The starting design is a 73-residue minibinder that lays its strands against an Fe-S oxidoreductase from Isosphaeraceae.

Target: MGARPRGRSRGHREPDRRRGPHTAGPGARPGPGADRGRGRRFARRVACYAWASPTTSLGLLAGLLTLASGGGARVRRGALEFHGGFSRWFGGRCGFEAMTLGHVILGRSAFMLDVLRDHEQAHVRQVERWGPAFIPAYLIASYLAWRRGGHYYLDNWFERDARRAAGEDRR

Starting binder: MLKFTFVPVDPDELDRYRILSEAEAARIEEAFLEQQPEGYRVYKAVERTDDGRRYVLASLPDGTFELVEAEEQ

The binder's Leu14, Tyr17, Ile19, Tyr43, Val46, Leu57 and Phe65 cover a hydrophobic patch on a target helix, formed by Phe111, Met112, Val115 and Leu116. Binder Glu29, Leu33 and Arg41 meet the target's charged tail, Glu168 to Arg171. All structures and binding effects here are computed, not measured. Every swap is in the binder, and each design is built on and compared with the best design so far.

Is binding impaired by swapping Tyr17 to Phe, Arg41 to Val, Tyr43 to Ile and Ser59 to Ile?

Result: Not at all; predicted binding is enhanced, and these four strand swaps are kept. Arg41 forms a salt bridge with target Asp169 but sits near the like-charged target Arg163. In a shifted pose, Val41 rests against target Arg163, Glu168 and Arg170, plausibly easing repulsion. Phe17 retains target Phe111, Ile43 retains only target Glu168, and Ile59 grazes target Tyr153 and Leu154. No single swap can take the credit.

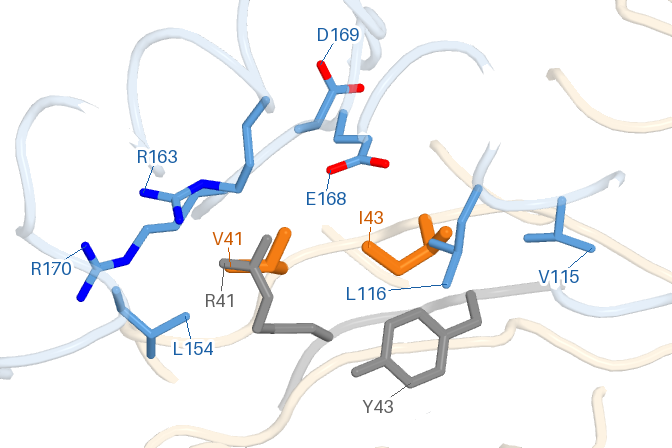
Arg41 to Val and Tyr43 to Ile, old side chains gray and new orange, with target residues including Arg163, Glu168 and Asp169 in blue. Throughout, dashed lines are the polar contacts of just the one model drawn; only those that persist from model to model count as bonds in the text.

Is binding enhanced by Ser21 to Val with Pro61 to Leu?

Result: No, it is predicted to be greatly diminished. Both sit in loops, Ser21 without a lasting target contact and Pro61 brushing target His151 and Leu154. The variant cannot be placed reliably; losing proline's rigidity may contribute.

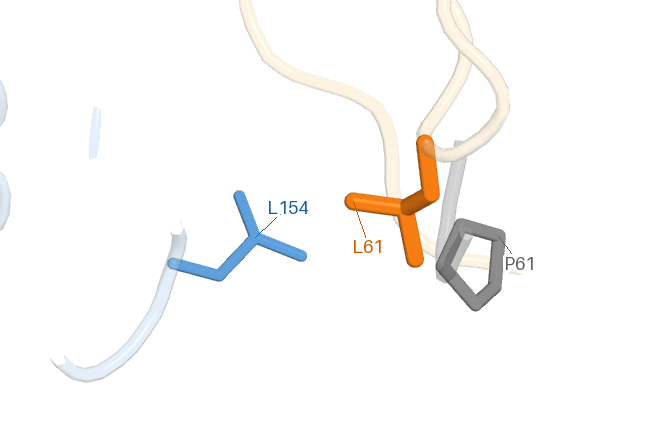
Pro61 to Leu, with target Leu154.

Suppose Glu38 to Asn and Gly63 to Ser were present. Would this become a poorer binder?

Result: Yes, a poorer one in the prediction. Loop residue 38 loses target Arg171, strand residue 63 trades a faint touch on target His151 for one on Tyr153, and the binder sits differently.

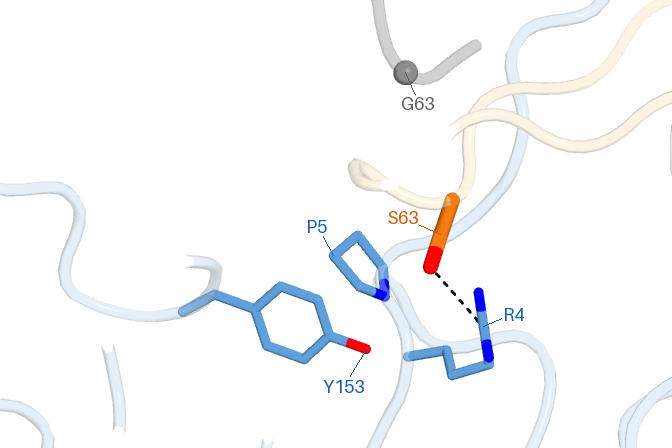
Gly63 to Ser, with target Arg4, Pro5 and Tyr153, the old binder overlaid on the new pose.

Which word fits binding with Pro11 to Glu and Leu33 to Trp: stronger or weaker?

Result: Weaker, by a large computed margin. In its loop, Glu11 pairs with target Arg108 but also nears the like-charged target Glu97. On the helix, Leu33 holds target Asp169 and Arg171, whereas the bulkier Trp33 meets target Ala3 and Arg4. The pose shifts and Ile43 loses target Glu168, suggesting a looser hold on the tail.

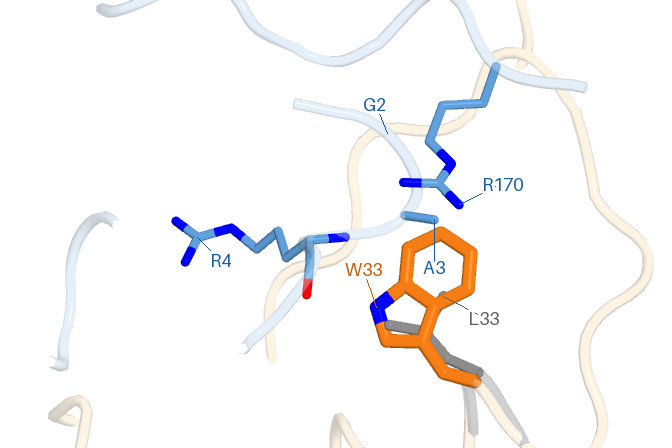
Leu33 to Trp, with target Ala3, Arg4 and Arg170, the old binder overlaid on the new pose.

Would a design with Ser21 to Met and Ile43 to Val bind weaker than the best design so far, or stronger?

Result: Much weaker, the prediction says, and no dependable pose emerges. Loop residue Ser21 has no steady partner, while strand residue Ile43 leans on target Glu168. Valine might reach it less well, though either swap could be responsible.

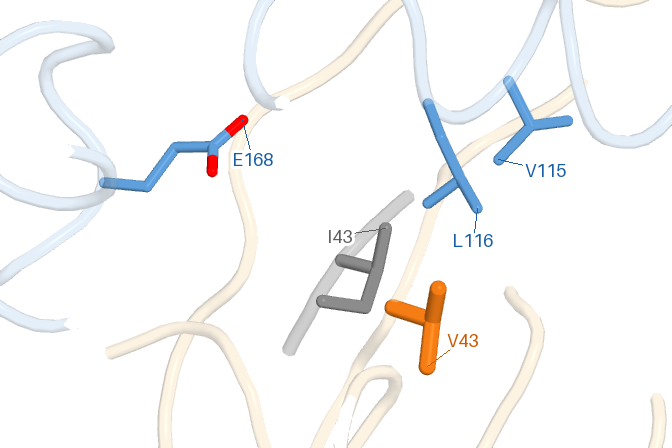
Ile43 to Val, with target Val115, Leu116 and Glu168.

Is binding impaired by Phe17 to Met, Glu22 to Ala, Lys44 to Tyr and Leu57 to Met?

Result: Yes, predicted binding is severely impaired. Glu22, on the helix, has no regular contact, but strand residues Phe17, Lys44 and Leu57 meet target Phe111, Val115 and Met112, respectively. Changing all three may spoil the fit to the hydrophobic patch, though the variant's placement is too uncertain to tell.

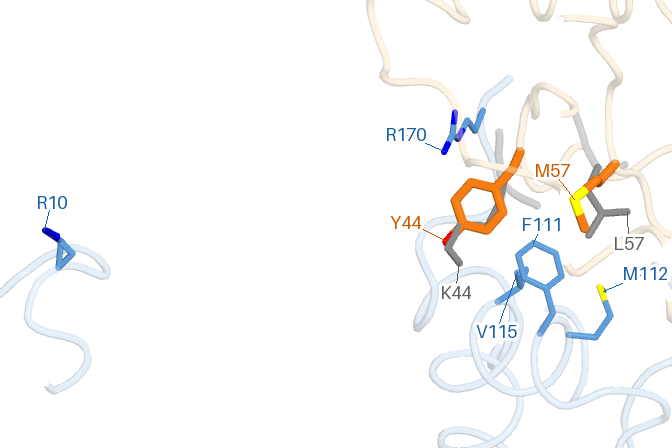
Lys44 to Tyr and Leu57 to Met, with target Phe111, Met112 and Val115.

Is binding enhanced by Val46 to Tyr?

Result: No, computed binding is sharply diminished. The small, strand-favoring valine fits against target Phe111. With tyrosine no trustworthy pose appears, perhaps because its ring crowds a spot already shared with binder Phe17 and Ile19.

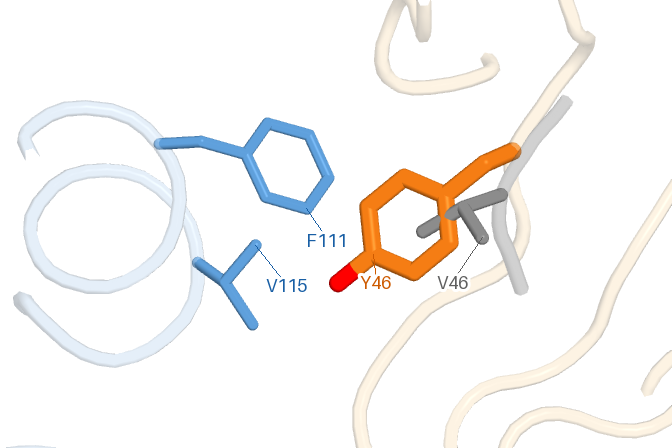
Val46 to Tyr, with target Phe111 and Val115.

Suppose Val9 to Met and Glu71 to Val were present. Would the binder be poorer?

Result: No, it is predicted to be better, and both swaps carry forward. Val9 makes no steady contact from its loop, while the longer methionine just reaches target Glu97. Strand position 71 engages the target in neither form, so the contacts explain little of the gain.

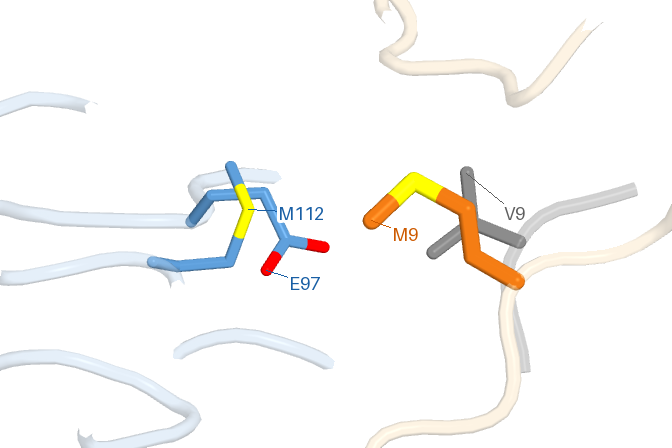
Val9 to Met, with target Glu97 and Met112.

Stronger or weaker: which describes binding with Met9 to Phe and Glu38 to Arg?

Result: Far weaker, as modelled. Of these loop residues, Phe9 loses the light touch on target Glu97, and Arg38 only skims target Arg171. Ile43 also leaves target Glu168. A rigid ring may fit less readily than flexible methionine, but its effect is not isolated.

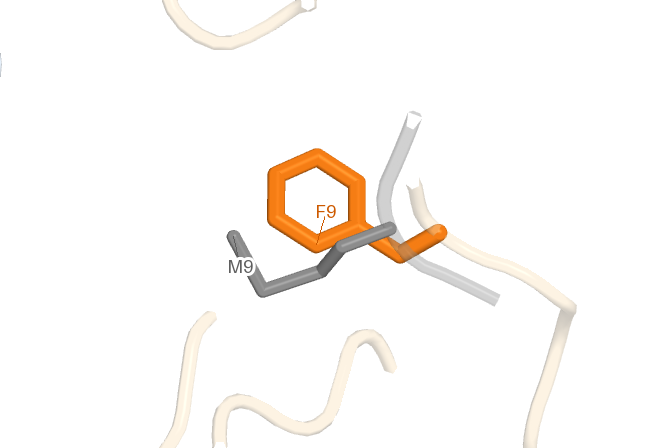
Met9 to Phe, the old binder overlaid on the new pose, with no target residue near enough to draw.

Would the Leu57 to Ser variant bind weaker or stronger?

Result: Much weaker, by prediction. From its strand, Leu57 covers target Met112 and Val115; small, polar serine scarcely reaches the latter. Ile19 also loses target Phe111. Lost hydrophobic packing is the likely cause.

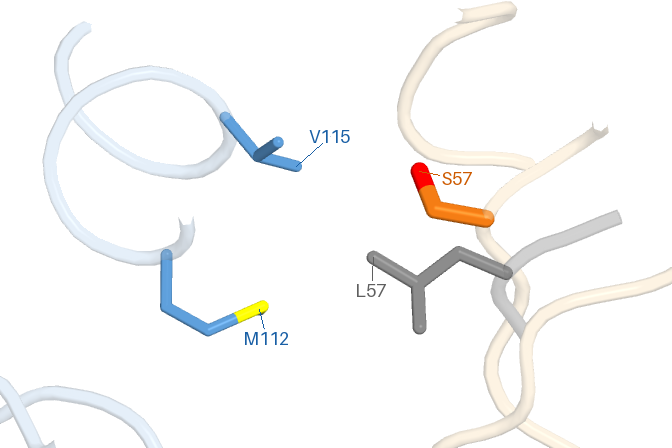
Leu57 to Ser, with target Met112 and Val115.

Is binding impaired by Val42 to Ile and Asp62 to Ser?

Result: Yes, heavily impaired in the model, which finds no convincing placement. Strand residue Val42 only brushes target Glu168, as loop residue Asp62 does target His151. Such light contacts do not explain so large a loss.

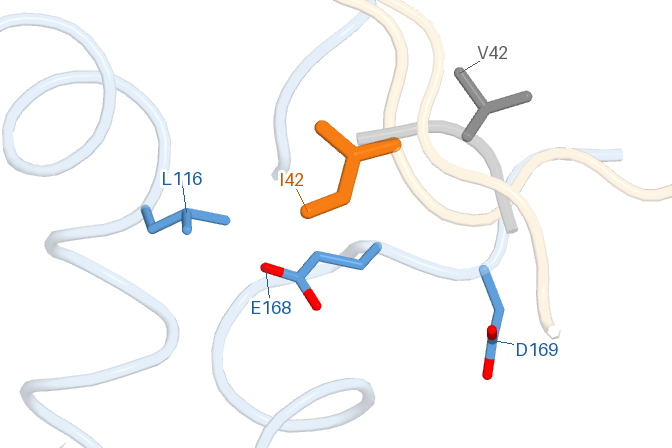
Val42 to Ile, with target Leu116, Glu168 and Asp169.

Is binding enhanced by Leu60 to Arg?

Result: Yes, predicted binding is enhanced, and Arg60 stays. Either side chain at this strand position merely grazes target Leu154. Elsewhere, Leu33 gains packing against target Asp169, and Leu33 and Gln36 gain backbone hydrogen bonds to target Arg171, so the benefit may be indirect.

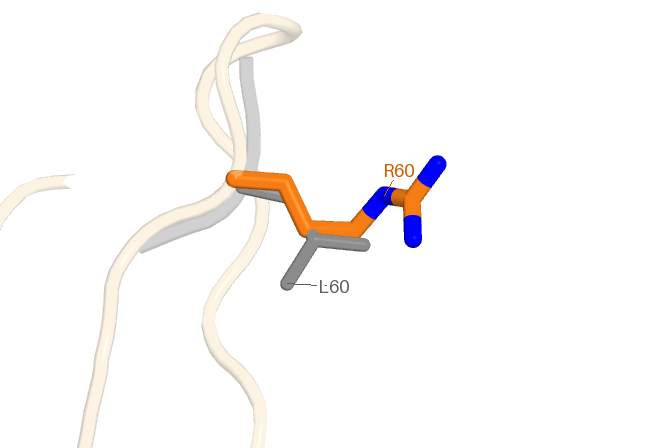
Leu60 to Arg, with no target residue near enough to draw.

Suppose Glu47 to Met were present. Would this become a poorer binder?

Result: Yes, a far poorer one, as computed. Unlike glutamate, methionine reaches from this strand to target Phe111, but the pose shifts. Despite other new contacts, including a salt bridge from Glu29 to target Arg171, Ile19 loses target Asp114, and Leu33 loses target Asp169 and its hydrogen bond to Arg171. A new hydrophobic contact can apparently cost more than it brings.

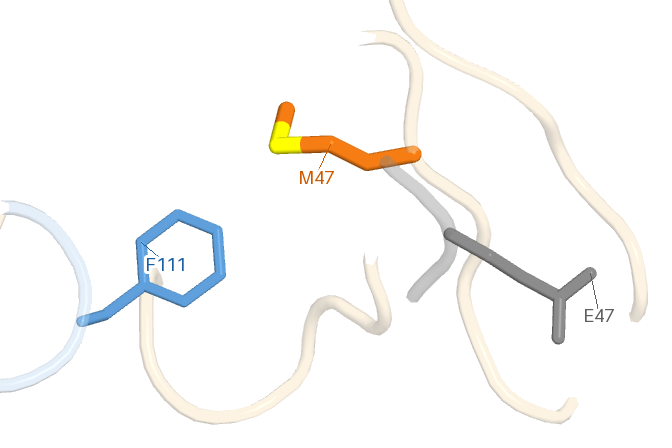
Glu47 to Met, with target Phe111.

Which word suits binding with Phe6 to Glu and Arg18 to Lys: stronger or weaker?

Result: Stronger in the prediction, so both strand swaps are retained. Position 6 has no lasting contact either way, and position 18 still skims target Phe111. Val41 gains packing on target Glu168, while Lys44 loses its hydrogen bond to the backbone of target Val115. These changes offer no clear explanation.

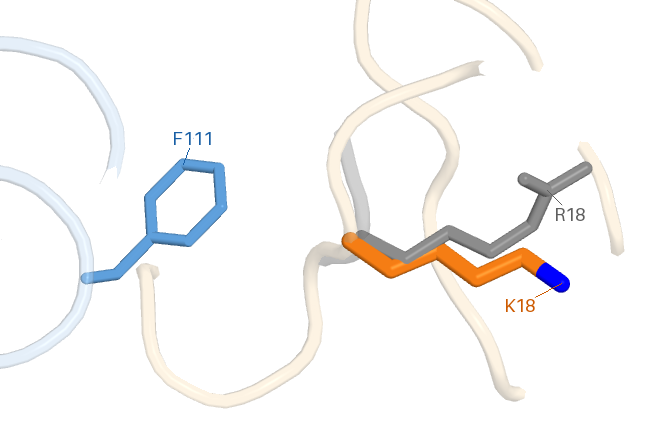
Arg18 to Lys, with target Phe111.

Would a design with Glu34 to Arg and Ile43 to Met bind weaker or stronger?

Result: Weaker, according to the model. Helix position 34 keeps its faint contact with target Arg171, now charge against like charge. On the strand, Met43 meets target Leu116 instead of Glu168, and Phe65 loses that same leucine, so the two may compete for it.

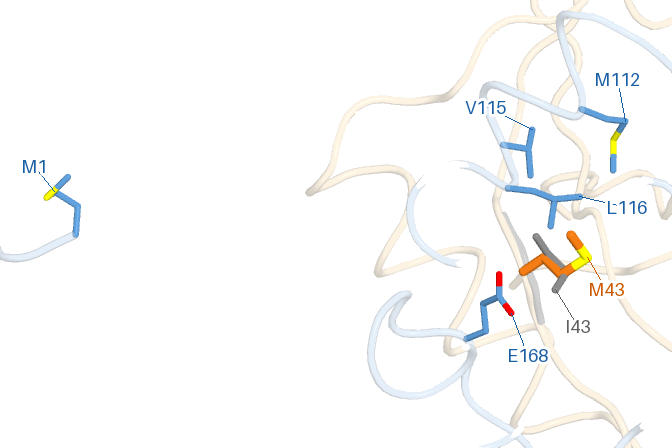
Ile43 to Met, with target Val115, Leu116 and Glu168.

Is binding impaired by Met9 to Val?

Result: Yes, predicted binding is impaired. In the best design so far, Met9 lies against target Glu97 and Met112, and the shorter valine holds neither. Ile43 also loses target Glu168, and Phe65 target Leu116. Because Val71 remains, this reversal shows a computed contribution from Met9 itself.

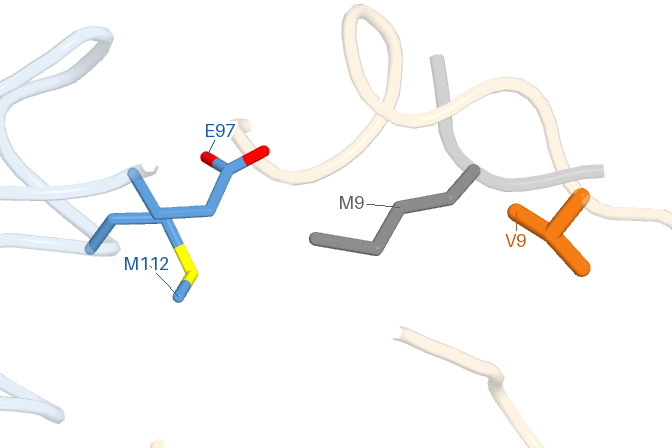
Met9 to Val, with target Glu97 and Met112.

Is binding enhanced by Val41 to Leu with Leu57 to Ala?

Result: No, it is expected to be greatly diminished, and the pose is unresolved. Leucine may crowd the space Val41 fills among target Arg163, Glu168 and Arg170. Alanine at 57, like serine before it, is probably too short to cover target Met112 and Val115.

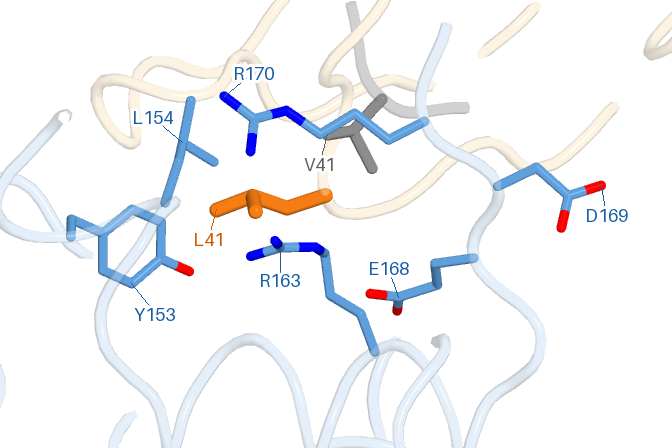
Val41 to Leu, with target Arg163, Glu168 and Arg170, the variant overlaid on the earlier pose.

Suppose Tyr40 to Met, Ile59 to Thr, Pro61 to Leu and Phe65 to Trp were present. Would the binder be poorer?

Result: Yes, it is predicted to be much poorer. The pose shifts, and loop residues 36 and 40 lose their backbone hydrogen bonds to target Arg171. Thr59 gives up light contacts with target Tyr153 and Leu154, while Leu61 settles against the latter. On its strand, Trp65 hydrogen-bonds to target Glu97 but loses target Leu116. The losses seem to outweigh the gains.

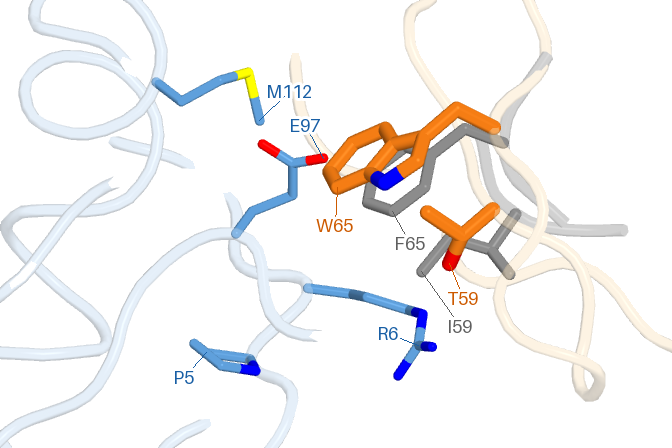
Phe65 to Trp and Ile59 to Thr, with target Glu97 and Met112, the old binder overlaid on the new pose.

The best design overall, predicted to bind far better than the start, carries Phe6 to Glu, Val9 to Met, Tyr17 to Phe, Arg18 to Lys, Arg41 to Val, Tyr43 to Ile, Ser59 to Ile, Leu60 to Arg and Glu71 to Val. Its interface is modelled with confidence.

Final binder: MLKFTEVPMDPDELDRFKILSEAEAARIEEAFLEQQPEGYVVIKAVERTDDGRRYVLAIRPDGTFELVEAVEQ

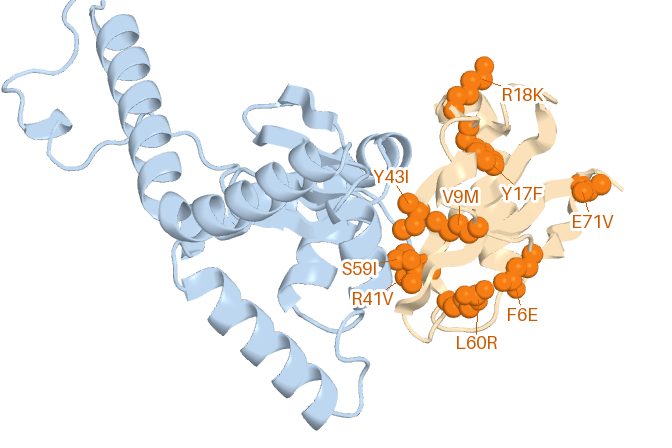
The final complex, target pale blue and binder pale orange, with side chains that differ from the start as orange spheres.

The predictions favor a binder that holds two regions together. Over target Phe111, Met112, Val115 and Leu116, they favor well-sized hydrophobic side chains: flexible Met9, small Val46 and larger Leu57, each supported by a single swap, alongside Leu14, Phe17, Ile19 and Phe65. At the target's charged tail, they favor aliphatic packing from Leu33, Val41 and Ile43, though these were changed only in combination, plus backbone hydrogen bonds from Gln36, Gly39 and Tyr40 to target Arg171 and from Val42 to target Asp169. At the edge, binder Asp12 pairs with target Arg88, and arginine is preferred to leucine at binder position 60.

They disfavor a bulky ring at binder position 46, a short side chain at 57, and added contacts, such as that of Met47, that come at the expense of existing packing and backbone bonds to the tail.